Student: Two sequences to start with. The first is the target, a methyltransferase domain-containing protein from the Bacteroidota/Chlorobiota group, and the second is a nanobody. Where do they meet?
Target: MPSALRKWAYAHSGPLLKPASLFAWFFYSRFSDKIRLIIGSGDTLYKGWFPTDIKTLDLTNKKDFRRYFKKRKIDLVLIEHVLEHLEIADIEMMAQNIKEFANPNINIRVAVPDGFHADQAYIDHVRPGGTGPAADEHKHLFNYRSLSEIFVKFGYGFNLIEYWDEDRNFHSTYKNDDEKGHIKRCFLNHRKNKDGKPNYTSLIIDFYLTQP
Starting nanobody: QVQLVESGGGLVQAGDSLRLSCAASGRTLDNFMVAWFRQAPGKEREFVAAIVVPMKKTYYADSVRGRFTISKDNAKNTVNLRMNSLKSEDTAIYYCAASERISPLLVAYAEAYDYWGQGTQVTVSS

Predicted complex (target, then binder):
């Protein structure tokens, strides 16, 4: 199927996708030990993870959250290269909605392009209006401070998993199979890093609830 | 793993200043929250000051605000507590604590910290 026809079919299939997703959710939620969500999954499917997209679960729509999470609250969320496409206000609404329907032990793994990356070619590729795929749709180039501050505003804590610091030094403790969500576009997994250098990395932050 | 070692304690007179240092080994503290707690004889451990290093945000107990300053020395990978205008009430064992699980709402809670130093004695005589 041609790419343009596939994109058109997706754009006009919304009324059918949500009922089908809710039907799949009924079985997933009854038989899963933990509720694991992929936000903005596209074609990504991970065993034990429930895929979502704006046409099935609108992050700013509390009614969507109520429909899915009436009986089962959220344990894990994976958001890979989605937030840089959203308005700040929409990210804030998402953080509030997730918090309302979260289990206390929730972990939210976020990966975005890293604005503190030392390589100018990387920055030119990923910045808003840059040369990379979808860069013309990017609204932000986050760093560990600017991304963490959005969530901290709503009471989240965080753990920095992969990032460049202000001195342009690279840090990563990311491991495959840590059960918190697989990141494809990171130092460990990206094909551009075959030489062992951090040619492509993501800013990866884990967020969680901080309740006394 | 992170190992924390405090230094800089000692005997001083009221009104004096001291600087405590918390040296970290094993890992950089750049992605940590770090705090000082203190415990006087016969009293419960109490929060003194904290820094959330990646946010460059500092927190102080009311009893020390304006007199004590917490800071991070990136070159030495240390967190320092400068204590000015010391009072006899500041006499205690001072402990450094750290956690990479940053919880800004919980900086004053000892339970939020995974790594602890051995403590350093500060004694303020009248």
């Amino acid at each position: 199927m041609p790419s343009a026809l596939r994109k058109w079919a997706y754009a006009h299939s919304g009324p059918l996708l949500k009922p089908a997703s809710l039907f799949a959710w009924f079985f997933y939620s009854r038989f899963s030990d933990k509720i694991r969500l992929i936000i903005g999954s596209g074609d990504t499917l991970y065993k034990g993870w429930f895929p979502t997209d704006i046409k099935t679960l609108d992050l700013t729509n509390k009614k969507d959250f109520r429909r899915y999470f009436k009986k089962r609250k959220i344990d894990l969320v994976l958001i890979e290269h989605v937030l840089e496409h959203l308005e700040i206000a929409d990210i804030e609404m998402m953080a509030q909605n997730i918090k309302e329907f979260a289990n206390p032990n929730i972990n939210i793994r976020v990966a975005v392009p890293d604005g503190f990356h030392a390589d100018q070619a990387y920055i030119d590729h990923v910045r808003p209006g840059g040369t990379g795929p979808a860069a013309d749709e990017h609204k932000h180039l986050f760093n560990y401070r600017s991304l963490s501050e959005i969530f901290v505003k709503f009471g989240y804590g965080f753990n920095l998993i992969e990032y460049w610091d202000e001195d342009r030094n690279f840090h990563s403790t990311y491991k495959n199979d840590d059960e918190k969500g697989h990141i494809k576009r990171c130092f460990l997994n990206h094909r551009k890093n075959k030489d062992g250098k951090p040619n492509y990395t993501s800013l990866i932050i884990d967020f969680y609830l901080t309740q006394p | 793993q992170v190992q924390l070692v405090e230094s800089g304690g000692g005997l001083v007179q009221a009104g004096d200043s001291l600087r405590l240092s918390c040296a970290a080994s094993g890992r950089t503290l750049d992605n940590f929250m770090v705090a000082w707690f203190r415990q006087a004889p016969g009293k419960e451990r109490e929060f003194v000051a904290a820094i959330v290093v990646p946010m460059k945000k500092t927190y102080y107990a009311d009893s020390v605000r304006g007199r004590f300053t917490i800071s991070k020395d990136n070159a030495k990978n240390t967190v320092n507590l400068r204590m000015n205008s010391l009072k006899s009430e500041d006499t205690a064992i001072y402990y450094c604590a750290a956690s990479e699980r940053i919880s800004p709402l919980l900086v004053a809670y000892a339970e939020a910290y995974d790594y602890w130093g051995q403590g350093t004695q500060v004694t303020v005589s009248s």

Tutor: Numbering here simply runs along each chain, with no antibody scheme. The structures and binding effects we discuss all come from computation; none has been measured. The modelled site on the target combines a helix (Y144, R145, S148, E149, V152), strand residues such as F158, L160, Y163 and D165, and loops carrying E166, K180, T210 and P212. All three binder loops reach it. In CDR1, D30 sits near D165, and N31 lies against L160 and Y163. In CDR2, P54, M55 and K56 face the helix and F158. In CDR3, I102 pairs backbone to backbone with F158, while its neighbours spread over V152, G155, Y208, T210 and P212.

Student: The first variant carries four mutations: M55L, K56Y, L105D and E111R. What do the old residues do?

Tutor: M55 touches V152 and F158. K56 forms a salt bridge with E166 but also sits near the like-charged R145. L105 rests on G155, and E111 has no lasting contact. Together, the four are predicted to stabilize the complex, so this variant becomes the current lead. L55 now meets R145, E149 and F158, Y56 hydrogen-bonds to R145 and E166, and D105 has only marginal contact with G155. The side chain of R111 hydrogen-bonds to the backbone of Q211 and P212. Losing the K56–R145 repulsion may help, but nothing here separates the four contributions.

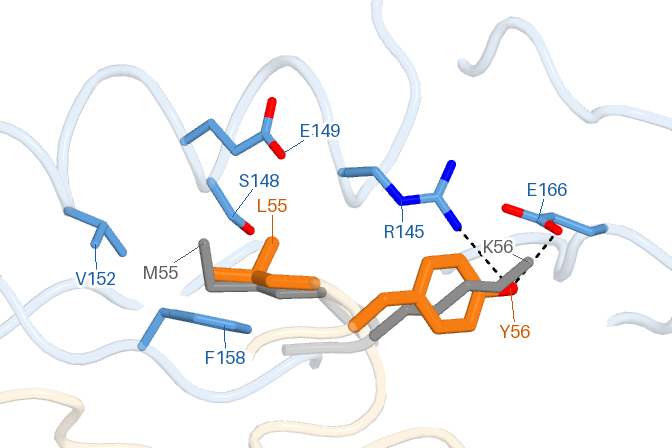
M55L and K56Y beside target residues R145, S148, E149, V152, F158 and E166, with the old side chains in gray, the new ones in orange and the target's in blue. Here and below, any dashes link polar atoms that lie close in one sampled model; the text follows the consensus of the predictions, so the two can differ.

Student: P104 in CDR3 lies against V152. What if it becomes lysine, P104K?

Tutor: That brings a large predicted loss, and the current lead stays. K104 still touches V152, so the contact list explains little of the drop. Y56 also loses its hydrogen bond to E166, while R101 gains one from its backbone to Y208. A likely factor is that a charged side chain is a poor match for apolar V152.

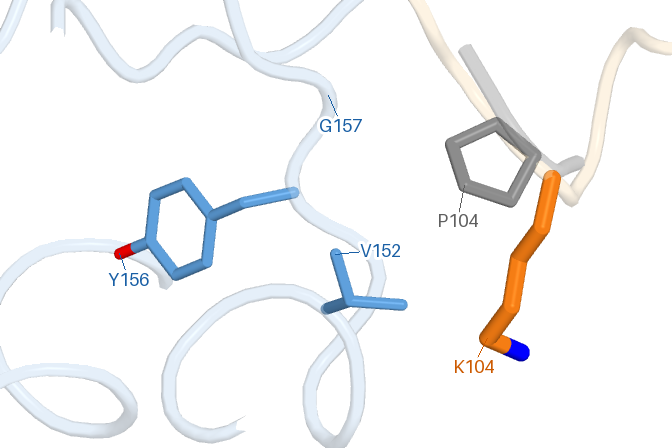
P104K near target residues V152, Y156 and G157.

Student: Now CDR1. N31 touches L160 in the current lead. How does N31P do?

Tutor: It is predicted to stabilize the complex, and the lead now carries P31. The proline contacts both L160 and Y163. A compact, apolar side chain probably suits these neighbours better than a polar asparagine.

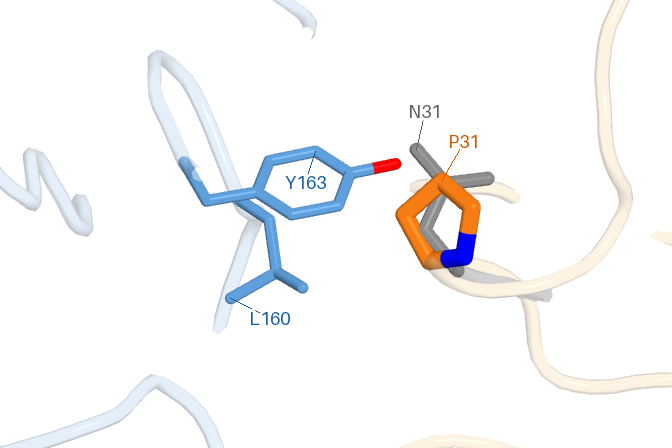
N31P with target residues L160 and Y163.

Student: Back to CDR2, where Y56 hydrogen-bonds to R145 and E166 and lies against R145. Does Y56I change much?

Tutor: No real change is predicted, so Y56 stays. I56 keeps a contact with R145 but cannot make the side-chain hydrogen bonds, and L55 lets go of R145. Those polar contacts may simply add little to the predicted binding.

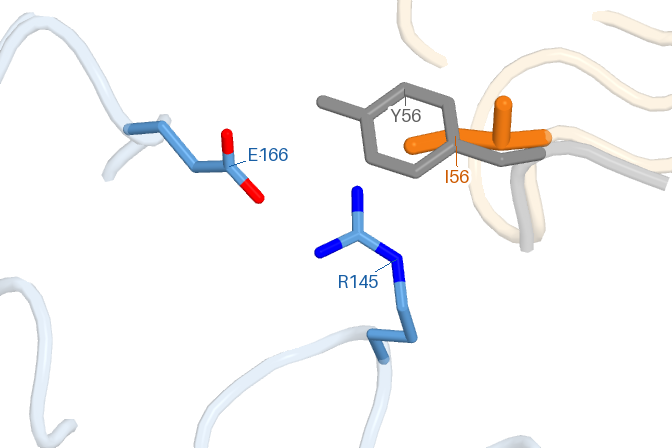
Y56I facing target residues R145 and E166.

Student: Then how about a smaller polar residue at the same place, Y56N, which also puts the tyrosine's contacts with R145 and E166 at stake?

Tutor: The prediction is level with the current lead, which is kept. N56 holds no lasting contact with the target, and L55 again loses R145. Asparagine could hydrogen-bond in principle, but it is shorter than tyrosine, which may be why it finds no partner.

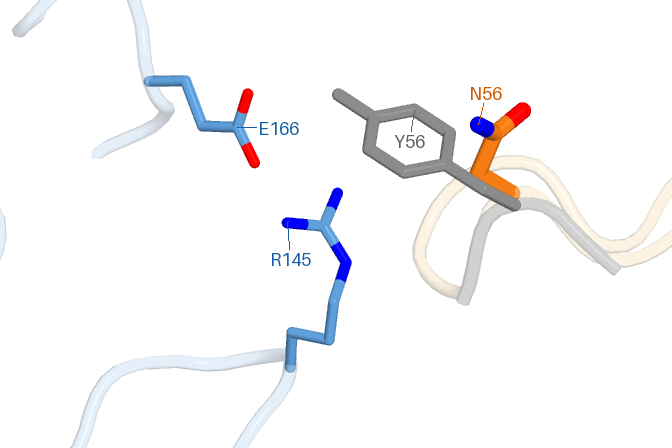
Y56N with target residues R145 and E166.

Student: And Y56A, which removes nearly all of the side chain that reaches R145 and E166?

Tutor: Even that is predicted to be neutral, and the lead is unchanged. A56 has only a marginal contact with R145, and L55 loses its own contact there. So the prediction seems to tolerate the loss of most of this side chain.

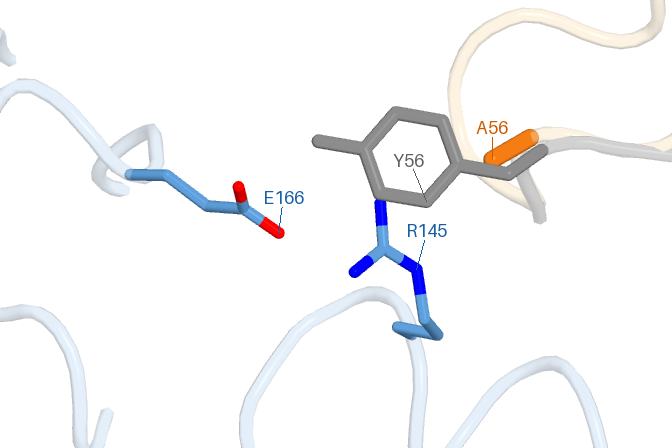
Y56A beside target residues R145 and E166.

Student: Next door, L55 touches R145, E149, V152 and F158. Would a larger aromatic, L55F, do better?

Tutor: It is predicted to destabilize the complex, so L55 remains. F55 reaches Y144, R145 and F158, and its backbone hydrogen-bonds to R145. Around it, though, P54 loses F158 and Y56 loses R145. The extra bulk of phenylalanine may disturb its neighbours, even though new contacts appear elsewhere, such as S103 with Y208.

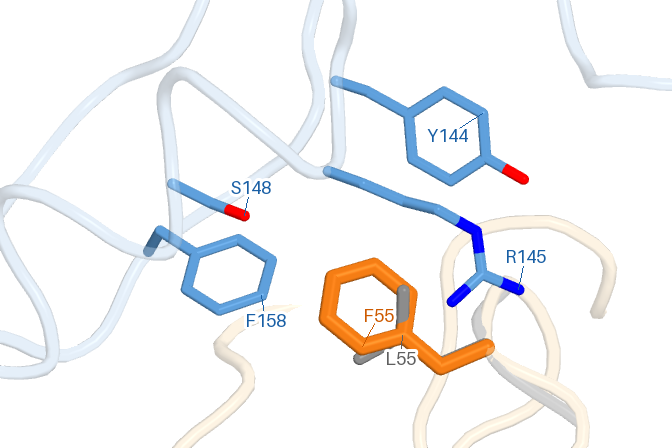
L55F near target residues Y144, R145, S148 and F158, with the old binder laid onto the new pose.

Student: Here is another group of four: R27S, P31L, R101V and L106H. What is at stake?

Tutor: R27 has a marginal contact with T173, and P31 touches L160 and Y163. R101 lies against Y208 but near the like-charged K180, and L106 rests on T210. The group comes out about even with the current lead, which is retained. L31 has only slight contact with L160 and Y163, and V101 keeps Y208. H106 hydrogen-bonds to T210 and also touches Q211 and P212. Gains at one position may be offsetting losses at another, but the group cannot show which.

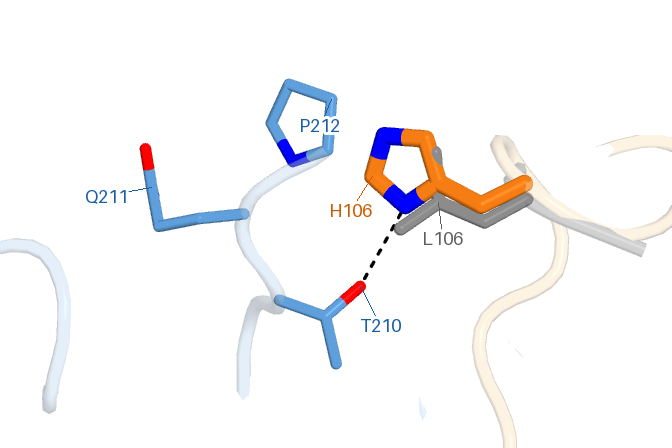
L106H with target residues T210, Q211 and P212, with the old binder laid onto the new pose.

Student: Position 56 again, with the tyrosine still bonded to R145 and E166. What about Y56L?

Tutor: No meaningful difference is predicted, and Y56 is kept. L56 lies against R145 without the hydrogen bonds, L55 loses R145, and R111 picks up a contact with P212. An apolar side chain of this size appears to serve about as well as tyrosine here.

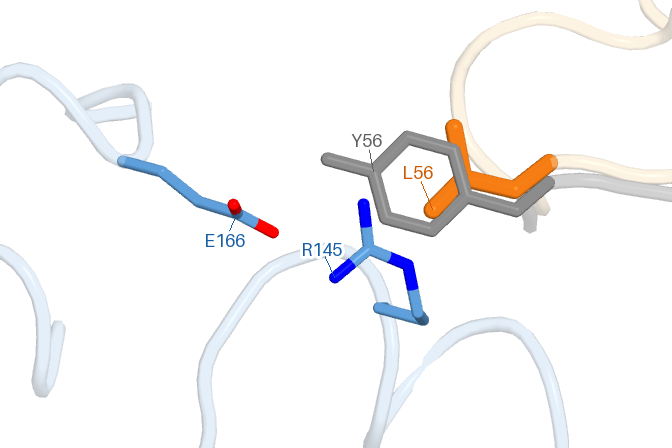
Y56L facing target residues R145 and E166.

Student: The next variant combines D30N, Y56K, P104L and D105L. What do those four residues touch now?

Tutor: D30 sits near the like-charged D165, Y56 bonds to R145 and E166, P104 lies against V152, and D105 has only slight contact with G155 and T210. Taken together, the mutations are predicted to leave binding about where it was, so none is carried forward. N30 has only weak contacts, K56 regains the salt bridge with E166 along with the like charge of R145, L104 still meets V152, and L105 stays marginal. For K56, attraction and repulsion may partly cancel, though the other three mutations blur that reading.

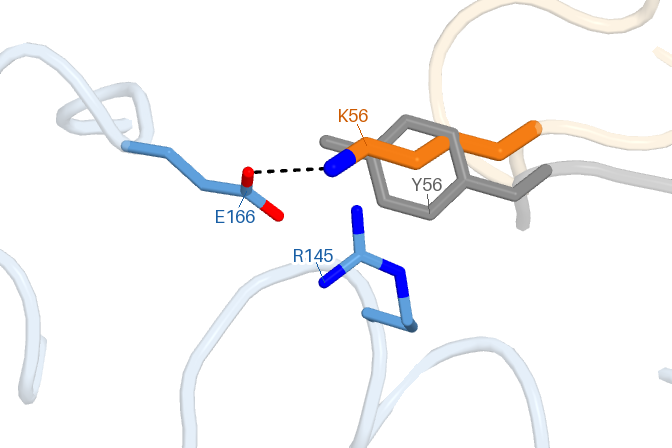
Y56K with target residues R145 and E166.

Student: I102 looks central: it pairs backbone to backbone with F158, lies against that residue and makes a backbone hydrogen bond to Y208. What happens with I102E?

Tutor: A large predicted loss, and the lead stands. The model no longer settles on a trustworthy placement for the binder, so there are no new contacts to interpret. The likely problem is a negative charge placed where an apolar side chain met F158.

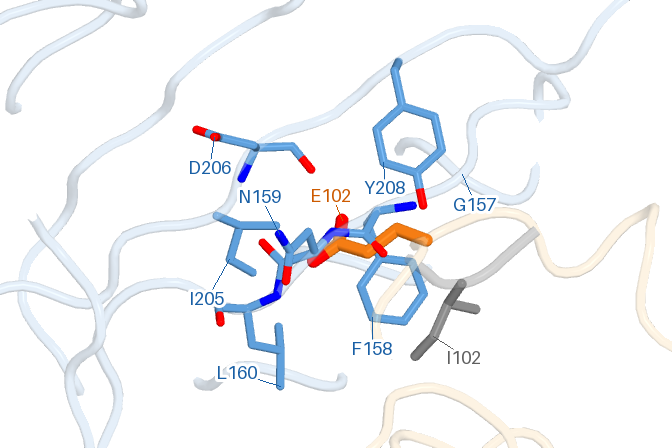
I102E among target residues G157, F158, N159, L160, I205, D206 and Y208, with the variant laid onto the earlier design's pose.

Student: Another four together: P31E, V52A, R101L and I102H. Which contacts do they put at risk?

Tutor: P31's with L160 and Y163, R101's with Y208, and I102's with F158 and Y208; V52 has no lasting contact. The combination is predicted to destabilize the complex severely, and the current lead remains. Once more the placement is unreliable, so no contacts can be read. Swapping apolar side chains for polar ones at 31 and 102 may contribute, but the blame cannot be divided.

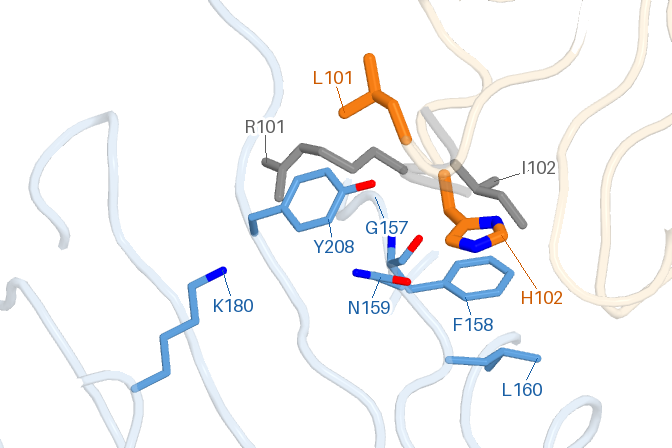
R101L and I102H near target residues G157, F158, N159, L160, K180 and Y208, with the variant laid onto the earlier design's pose.

Student: P31L appeared earlier in a group. On its own, with P31 touching L160 and Y163, how does it fare?

Tutor: A predicted loss, so P31 stays. L31 keeps L160 but not Y163, P54 loses Y144, and Y56 loses its bond to R145. New contacts, such as V52 with F158, do not make up for this. Leucine is apolar too, so polarity is not the issue; its longer side chain may fit less well.

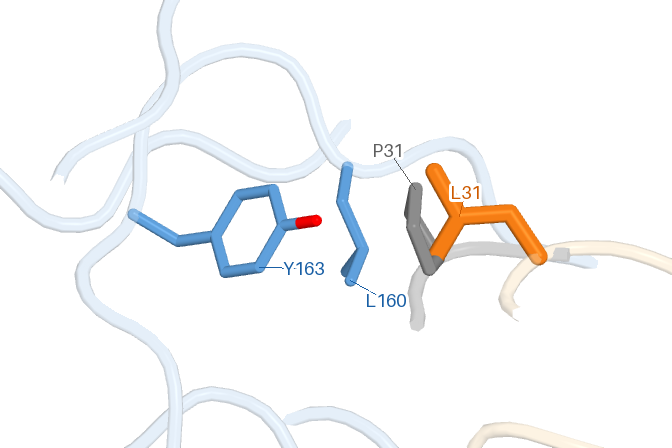
P31L with target residues L160 and Y163.

Student: One position earlier, D30 sits near the target's D165, negative beside negative. And D30L?

Tutor: This one is predicted to stabilize the complex, and L30 joins the current lead. It touches Y144, Y163 and D165, although L55 loses V152 and Y56 loses its bond to R145. Relief from the like charges, plus apolar contact with the two tyrosines, is a reasonable explanation.

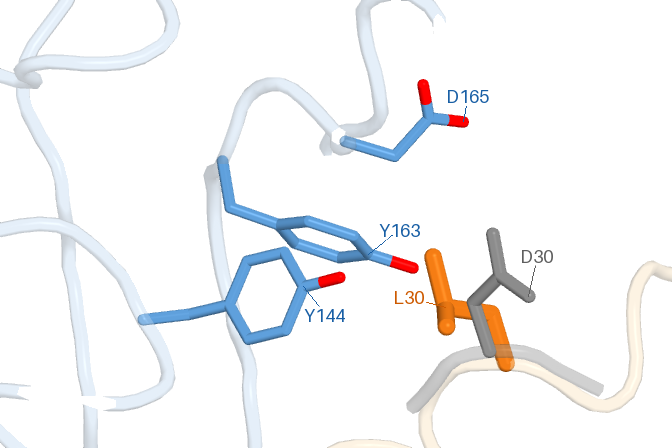
D30L beside target residues Y144, Y163 and D165.

Student: With L30 in place, P31 touches L160. Does a large aromatic, P31Y, add anything?

Tutor: The prediction is a large loss, and P31 is retained. Yet Y31 touches Y144, L160, Y163, D165 and H171, and even hydrogen-bonds to D165. The count of contacts at this residue therefore misleads. L30 loses Y163 and D165, and L55 loses R145, so the bulky tyrosine may be crowding out its neighbours.

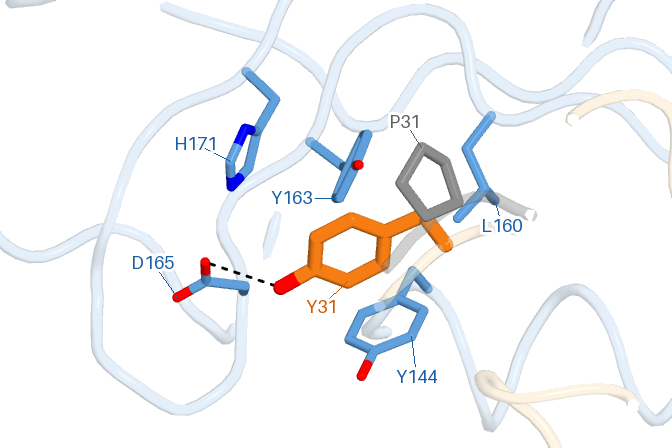
P31Y among target residues Y144, L160, Y163, D165 and H171.

Student: So where does the lead end up?

Tutor: The overall best is the D30L variant, which also carries N31P, M55L, K56Y, L105D and E111R. Against the starting nanobody, it shows a large predicted gain.
Final design: QVQLVESGGGLVQAGDSLRLSCAASGRTLLPFMVAWFRQAPGKEREFVAAIVVPLYKTYYADSVRGRFTISKDNAKNTVNLRMNSLKSEDTAIYYCAASERISPDLVAYARAYDYWGQGTQVTVSS

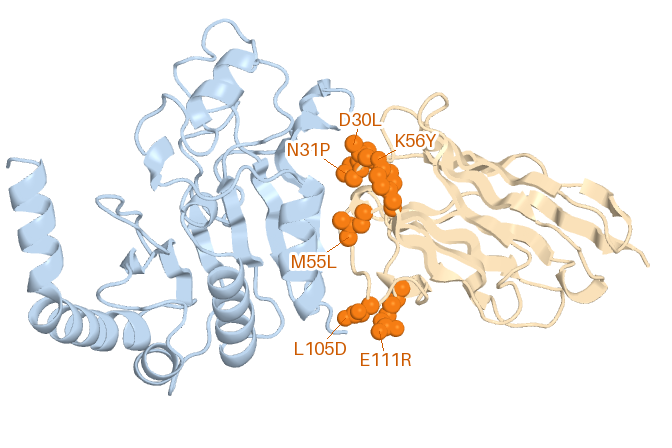
The whole final complex, with the target in pale blue, the binder in pale orange and the side chains that differ from the start as orange spheres.

Student: What does this target want from a binder, then?

Tutor: The predictions favor an apolar centre. I102 should stay apolar against F158: glutamate alone is predicted to be very damaging, and histidine fails within a group. At 104, proline against V152 is the safe choice and lysine is to be avoided; leucine is tolerated, though only seen in a group.

In CDR1, the predictions favor leucine at 30, near Y144 and Y163, over an aspartate facing D165. Next to it, 31 wants compact proline: asparagine, leucine and tyrosine all do worse as single changes. At 55, leucine is preferred to phenylalanine, while its advantage over methionine is unproven because that change came with three others.

Position 56 is permissive. Isoleucine, asparagine, alanine and leucine all match tyrosine, so its hydrogen bonds look dispensable. R111 gains contacts at Q211 and P212, but its own share of the predicted gain is never isolated, and neither is that of D105. The broader lesson is to avoid charge against the apolar patch and bulk that displaces neighbours, and not to judge a mutation by its new contacts alone.